The target was the Orthopoxvirus protein OPG091.

Target sequence: MDPVNFIKTYAPRGSIIFINYTMSLTSHLNPSIEKHVGIYYGTLLSEHLVVESTYRKGVRIVPLDSFFEGYLSAKVYMLENIQVMKIAADTSLTLLGIPYGFGHDRMYCFKLVADCYKNAGIDTSSKRILGKDIFLSQNFTDDNRWIKIYDSNNLTFWQIDYLKG

Starting binder sequence: MTLRRIRRMVRELERYARALEEHADPDTDFGIFMLEYLVDVALELERELERIGETPELLRTLRRLVRRLRRAVRAYRRARRRYARQ

Backbone model:
């Protein structure tokens, strides 16, 4: 099943989507295993939407199909607590328009997710890099509270059991 | 900042710079921003070493590193344009 149809069918609001648009899943340029992330907002007027932060546009909301344009791989994660996820999804809209960056008044992609979930009561660990605390994809994917429900490199449907609850 | 800490940070920067020079494909916006962050750190360390004034070899090493990182940023931005996600 392709990731767009999977998300439309099974992913709760607030699911986080790690996505890579290049061939390399290992970065020679940064320590993060996954290169980008967005938050699945859910539907508005029958449009499936994702909130993300990009360098040129800052925090923005886009159609799910547009988020996946040109992707090479994707992984989707969720938490057990659906109410927390709904709060994080709703929080993402309050951050629209914030420019990209590492500063306090800035929002890079992993920080967007971390901040939305902090507002919902979930603290995300960070890695200290050259004197700055930086959120990486591993800070989510290595945290056992986060449940992988989709992996484009493994098309076995074994993770949907969490979606039945 | 102490000279010992500066030396440690320069070694860490060199490790990241080597990884950057081996990159063949453009990364997402996070990767570009990490490169620019490394340049900012390197420039700050350069200013600190200039203020200390007694480590010409380390300052020269750091200035070479800044040039390497800036070349990597330019190469990365050129490659990114071929994969432009708007």
């Amino acid at each position: 099943m392709d990731p767009v149809n999977f998300i439309k069918t099974y992913a709760p609001r607030g699911s986080i989507i790690f996505i890579n648009y290049t061939m390399s899943l290992t970065s020679h340029l940064n320590p993060s295993i996954e290169k980008h992330v967005g938050i699945y907002y859910g539907t508005l007027l029958s449009e499936h939407l994702v909130v993300e932060s990009t360098y040129r546009k800052g925090v923005r909301i886009v159609p799910l199909d547009s988020f996946f344009e040109g992707y090479l791989s994707a992984k989707v994660y969720m938490l057990e607590n659906i109410q927390v996820m709904k709060i994080a999804a709703d929080t993402s809209l309050t951050l629209l328009g914030i420019p990209y960056g590492f500063g306090h008044d800035r929002m890079y992609c992993f920080k967007l997710v971390a901040d939305c979930y902090k507002n919902a009561g979930i603290d995300t660990s960070s890695k200290r890099i050259l004197g700055k605390d930086i959120f990486l994809s591993q800070n989510f994917t290595d945290d056992n509270r986060w449940i992988k429900i989709y992996d484009s490199n493994n098309l076995t449907f074994w993770q949907i059991d969490y979606l039945k609850g | 900042m102490t000279l010992r800490r500066i030396r440690r940070m320069v070694r860490e920067l060199e490790r990241y710079a080597r990884a950057l020079e081996e990159h063949a494909d453009p990364d997402t916006d996070f990767g570009i921003f990490m490169l620019e962050y490394l340049v900012d750190v390197a420039l700050e360390l350069e200013r600190e070493l200039e203020r200390i004034g007694e480590t010409p070899e380390l300052l020269r090493t750091l200035r070479r590193l800044v040039r390497r990182l800036r070349r990597a940023v330019r190469a990365y931005r050129r490659a990114r344009r071929r994969y432009a996600r708007q």

All structures and binding effects described here were predicted by computation, and none was measured.

The first candidate, L20->F/H23->A, was predicted to strengthen binding. Both mutations lay in the binder's first helix. L20 had rested against target L29, whereas F20 met target P31, a ring well suited to an aromatic partner. H23 had made no lasting contact, but the backbone of A23 hydrogen-bonded to target S24 and T26, and binder D25 gained a salt bridge with target K35. Neither mutation could be credited alone, and the pair became the parent.

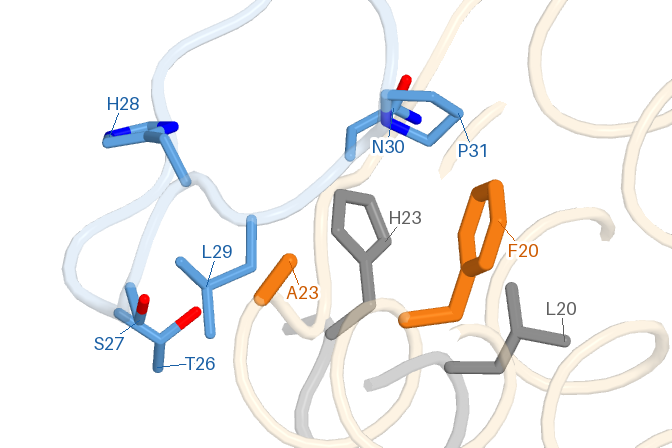
L20->F/H23->A near target T26, L29 and P31, with old side chains in gray, new ones in orange and target residues in blue. Only one of the repeated predictions is pictured each time, with dashes for its possible hydrogen bonds; the discussion ignores those that don't recur across predictions.

Y37->D, in the second helix, was strongly disfavored by the calculation. The tyrosine had lain against target F102, L130, K132 and I134 and hydrogen-bonded to the backbone of target I129 and L130. With aspartate, no reliable binding pose emerged. A short, charged side chain probably could not cover this largely nonpolar patch.

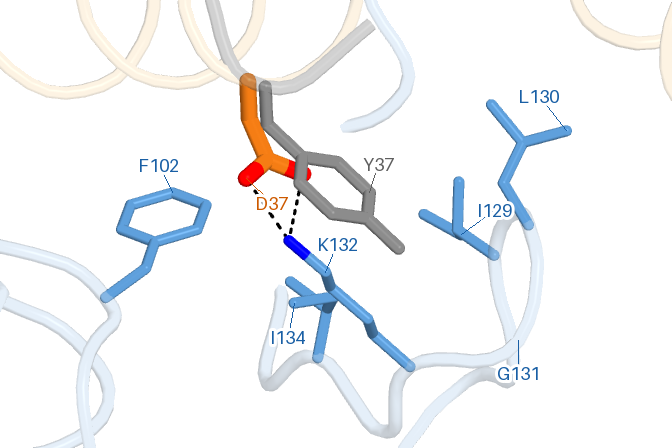
Y37->D beside target F102, L130, K132 and I134.

M9->W/F30->R gave a large predicted loss. M9, in the first helix, had touched target L130, while F30, in the second, had nestled among target S32, Y108, F110, I134 and L136. The candidate could not be placed with confidence. Burying arginine among mostly hydrophobic residues was a plausible cause, although the bulky tryptophan may also have interfered.

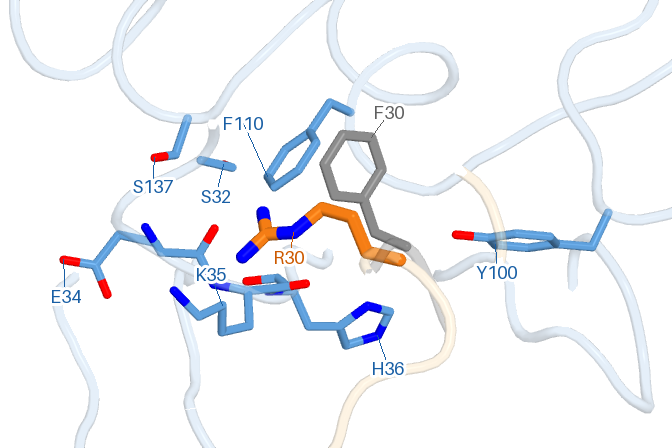
F30->R, overlaid on the parent's pose, near target S32, Y100 and F110.

E22->R was predicted to be neutral. Both side chains at this first-helix position leaned on target L29, although the backbone hydrogen bond to target T26 disappeared. The tolerated reversal suggested that charge mattered little here. The parent was kept.

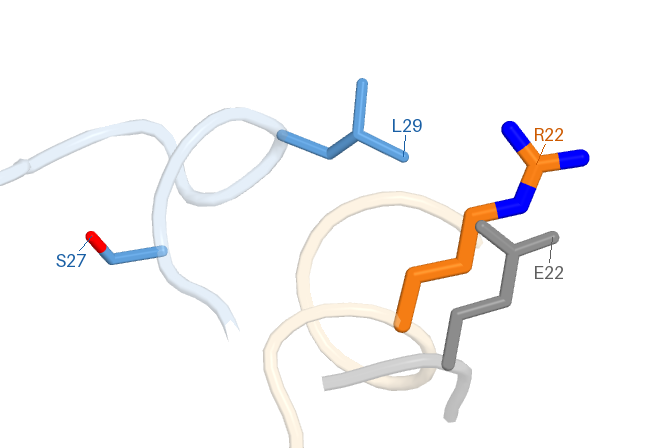
E22->R next to target S27 and L29.

P26->Y/Y37->S was computed to be highly unfavorable. P26, in the loop between the first two helices, had no persistent target contact, whereas serine at 37 removed the ring that covered target F102, L130 and I134. No trustworthy pose was found. The result resembled that of aspartate at 37, though the loop mutation could have contributed.

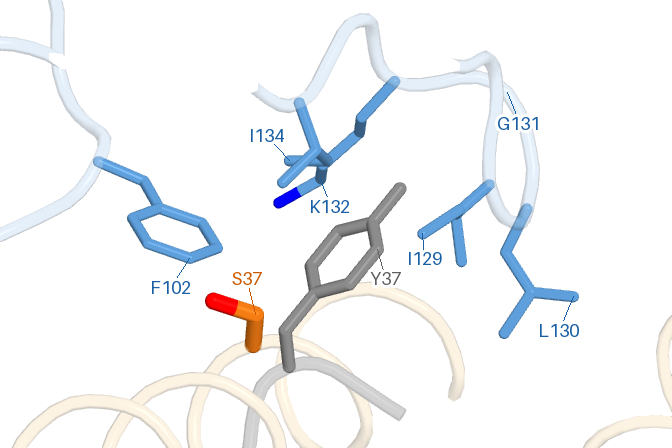
Y37->S beside target F102, L130 and I134.

D29->H was predicted to weaken binding greatly. Near the start of the second helix, D29 had hydrogen-bonded to the backbone of target Y55 and fitted against target Y55 and Y100. Histidine left the binding pose uncertain. A compact carboxylate is a good acceptor for a backbone NH, and the larger ring presumably could not reproduce that geometry.

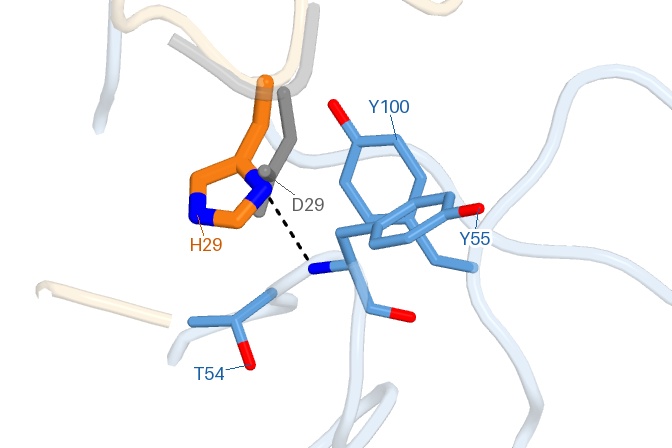
D29->H among target T54, Y55 and Y100.

D27->E/Q86->R left predicted binding essentially unchanged. In the binder's loop, D27 had only grazed target T22, and E27 found no regular partner. At the C terminus, Q86 had brushed target R56 and R60, and R86 put a positive charge near the latter. Binder R85 moved away from that same arginine but lost its salt bridge with target E52. These peripheral changes may have offset one another, and neither mutation was kept.

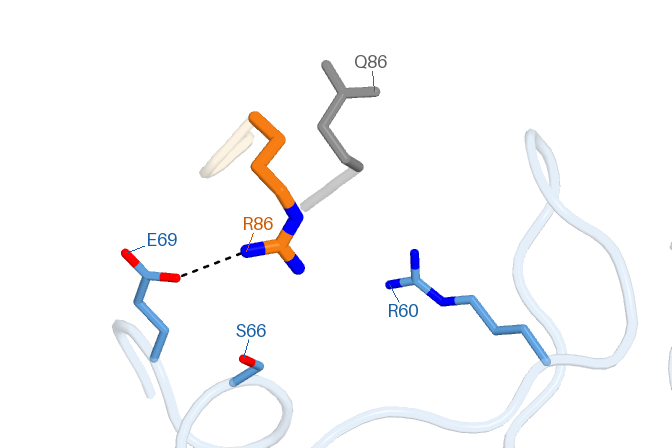
Q86->R near target R60, S66 and E69, with the old binder overlaid on the new pose.

E22->R/Y37->W produced a predicted gain. W37 kept the tyrosine's contacts with target F102, L130, K132 and I134 and also lay against target I129, while giving up the hydrogen bonds to the target backbone. R22 only skimmed target T26 and L29. Since E22->R alone had been neutral in the same parent, the broader indole ring was the likely source of the gain. Both mutations were carried forward.

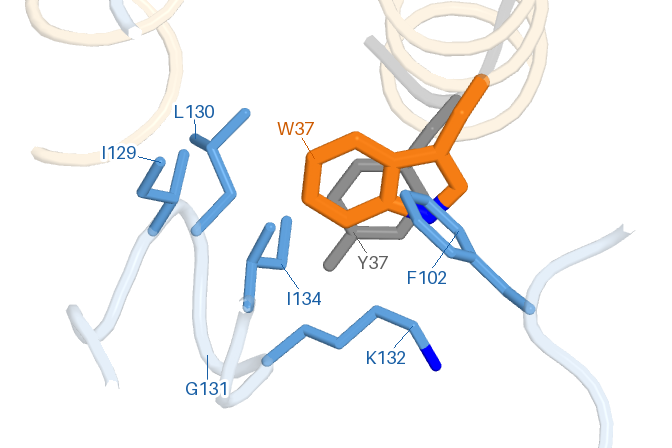
Y37->W against target F102, I129, L130, K132 and I134.

L13->M/W37->L was predicted to be strongly deleterious. L13, in the first helix, had contacted target L130, which W37 also touched. Both replacements were hydrophobic, yet no dependable pose remained. Leucine may have been too small to span the patch beneath W37, although its effect could not be separated from that of the methionine.

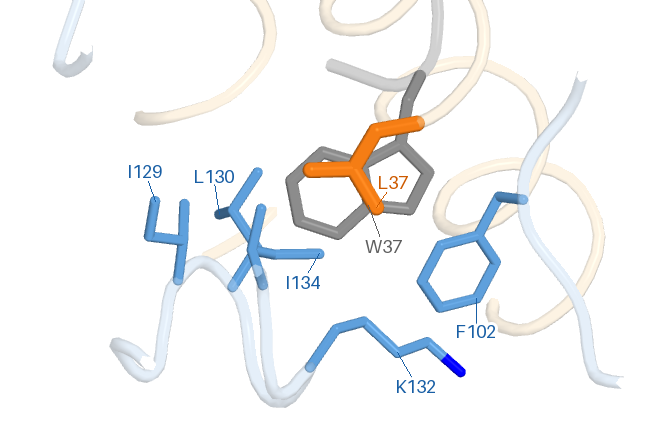
W37->L near target F102, I129, L130 and I134.

For A23->H/W37->Y, which restored two starting residues, the calculation gave a large loss. H23 only grazed target T26 and S27, without the backbone hydrogen bond that A23 had made to T26. Y37 recovered its hydrogen bonds to the target backbone but no longer lay against target I129. The regained polar contacts apparently did not make up for the combined losses.

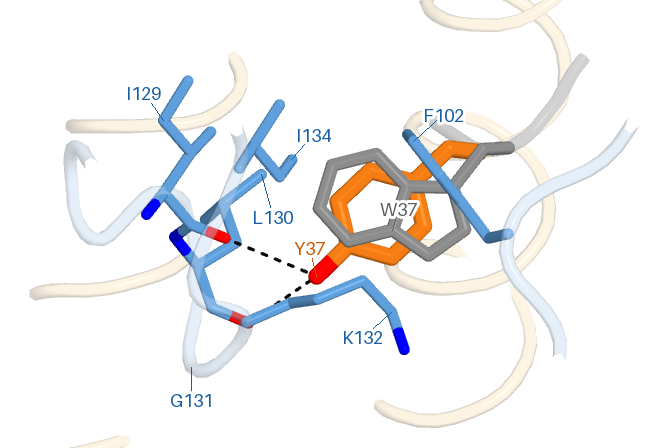
W37->Y beside target F102, I129, L130 and I134.

D25->N was disfavored by the calculation. In the binder's loop, D25 had rested on target T22, whereas N25 made only glancing contact with target T22, M23 and S24. Binder A23 lost its hydrogen bond to target T26, and binder T28 left target Y21, although binder E36 gained a hydrogen bond to target Y55. The aspartate may have helped to hold the loop in position.

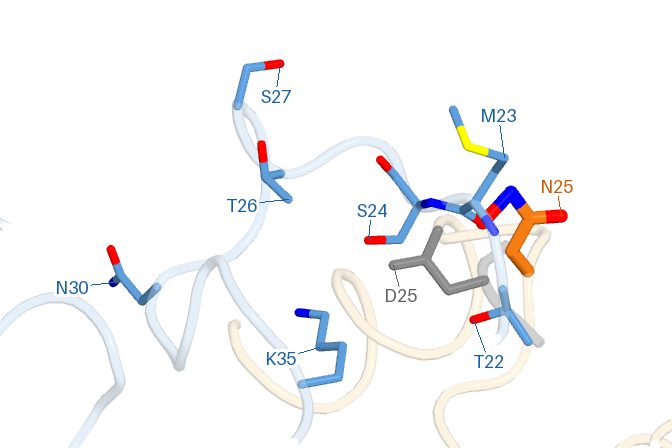
D25->N near target T22, M23 and S24.

P26->R/W37->Y was predicted to weaken binding. In this parent P26 lay against target T22, but R26 made no sustained contact. Y37 again traded close contact with target I129 for hydrogen bonds to the target backbone, and binder A23 lost its bond to target T26. The result fitted a preference for tryptophan at 37, though removing the rigid proline might also have loosened the loop.

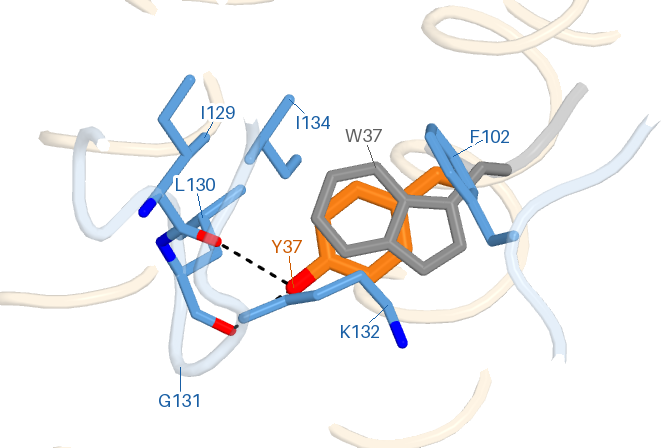
W37->Y among target F102, I129, L130 and K132.

G31->H was computed to be favorable. The glycine, in the second helix, had made no stable contact with the target. Histidine reached target N30, P31, S32 and K35 and hydrogen-bonded to the backbone of S32, while binder A23 gained contact with target L29. A ring with polar nitrogens seemed well suited to filling a gap beside this mostly polar stretch. This candidate became the parent.

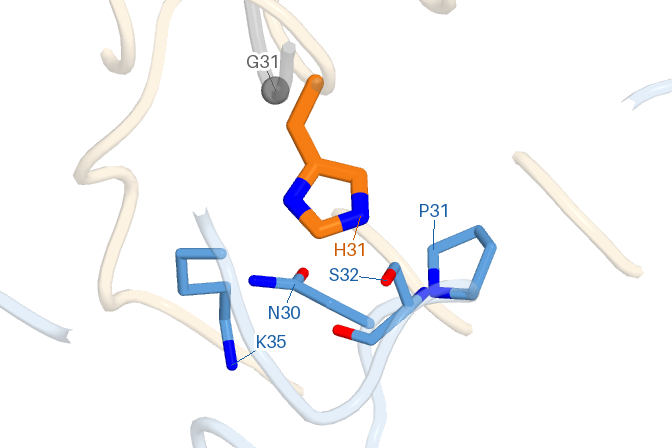
G31->H beside target N30, P31, S32 and K35.

F30->G caused a large predicted loss of binding. It removed the ring that sat among target S32, F102, Y108, F110, I134 and L136, and no convincing pose survived. Glycine could in principle still have made the backbone hydrogen bond to target Y100, so the missing side chain was the likelier cause, perhaps compounded by a less stable helix.

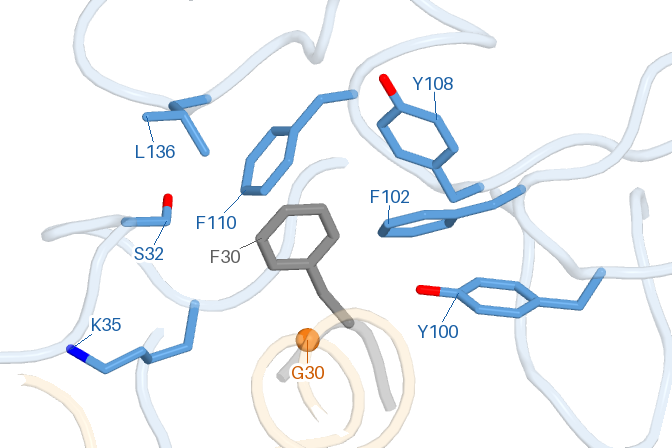
F30->G, overlaid on the parent's pose, near target F102, Y108, F110 and L136.

The calculation strongly disfavored F33->P/W37->H. In the second helix, F33 had covered target Y55, Y100, G101 and F102, but proline touched only Y100 and F102. H37 hydrogen-bonded to the target backbone and stayed against target F102 and K132, yet lost the packing against target I129, L130 and I134. Both mutations shrank the nonpolar contact, and proline may also have distorted the helix.

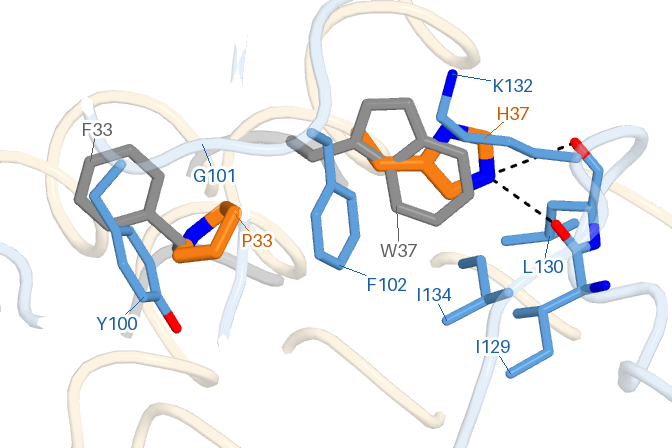
F33->P/W37->H near target Y100, F102, L130 and I134.

L13->N was predicted to be highly deleterious. Asparagine still touched target L130, as leucine had, so the local contacts alone did not explain the result. Farther away, binder A23 lost target L29 and binder H31 lost target P31. A polar amide may have been a poor partner for the target's leucine, or may have unsettled the binder's helices.

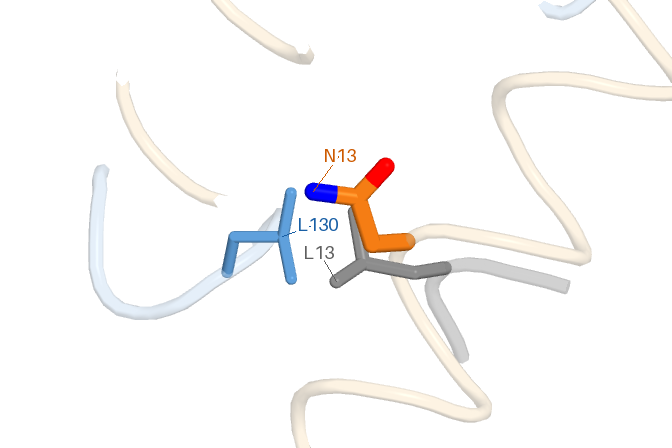
L13->N next to target L130.

A23->H/H31->G was predicted to weaken binding sharply. H23 lost both the backbone hydrogen bond to target T26 and the contact with target L29, and G31 lost everything the histidine had contributed around target S32. The drop was larger than the earlier gain from G31->H, suggesting that histidine at 23 carried a cost of its own, perhaps by crowding the target's loop.

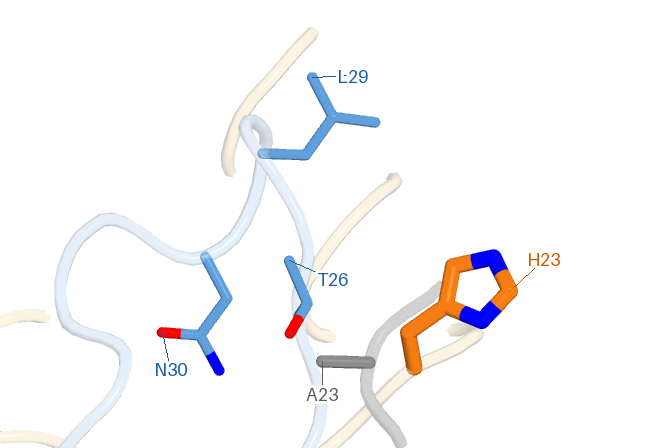
A23->H near target T26, L29 and N30.

A23->G/M34->F was computed to be very unfavorable. G23 kept only a faint contact with target T26. In the second helix, F34 retained the methionine's contacts with target P31 and I129 but lost target F102. The binder shifted, and its Y16 left target P31 and I129. The rigid ring may have fitted less well than methionine, or glycine may have weakened the first helix. The parent was retained.

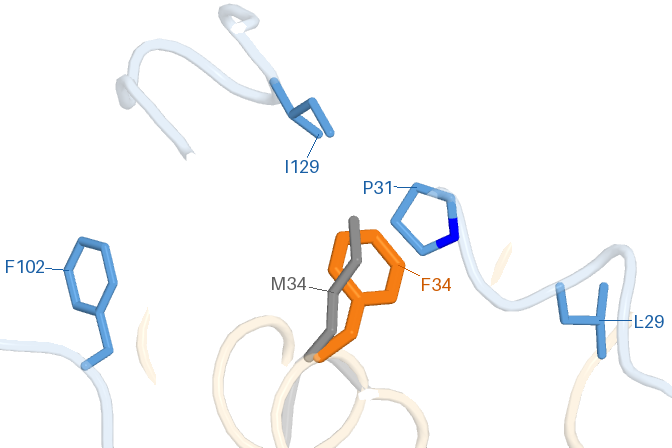
M34->F among target L29, P31, F102 and I129.

The best design overall was the G31->H candidate, which carried L20->F/E22->R/H23->A/G31->H/Y37->W relative to the start. It had a confidently modelled interface and was predicted to bind far better than the starting binder.

Final binder sequence: MTLRRIRRMVRELERYARAFERAADPDTDFHIFMLEWLVDVALELERELERIGETPELLRTLRRLVRRLRRAVRAYRRARRRYARQ

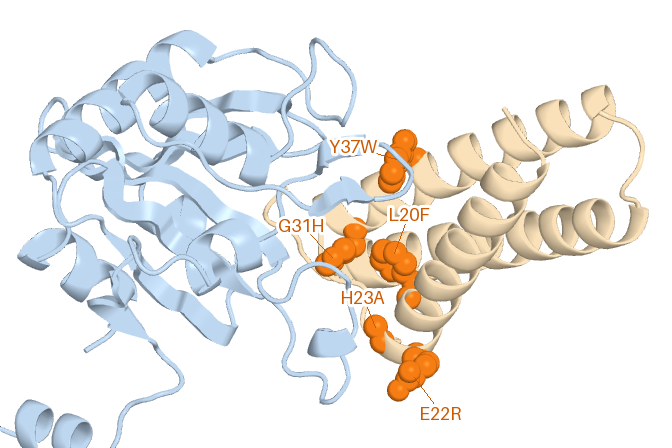
The whole final complex, with the target in pale blue, the binder in pale orange and side chains that differ from the start as orange spheres.

Taken together, the predictions favored a binder whose second helix presented large aromatic side chains to the target's hydrophobic surface. Binder F30 belonged among target F102, Y108, F110, I134 and L136, and tryptophan at 37 was preferred across target F102, I129, L130 and I134. Binder F33 and M34 filled the space between them, though neither was varied alone. Along the first helix, the calculation favored hydrophobic leucine at 13 against target L130 and small alanine at 23 near target T26 and L29, with F20 accommodated against target P31.

At the polar margins, the predictions favored binder D29 against the backbone of target Y55, H31 against the backbone of target S32, and D25 near target T22. Binder positions 22, 27 and 86 appeared more tolerant. The changes to avoid, by these calculations, were small or charged residues at 30 and 37, asparagine at 13 or 25, and histidine at 23 or 29. Proline at 33 was suspect, as were glycine at 23 and phenylalanine at 34, although each was seen only alongside another mutation.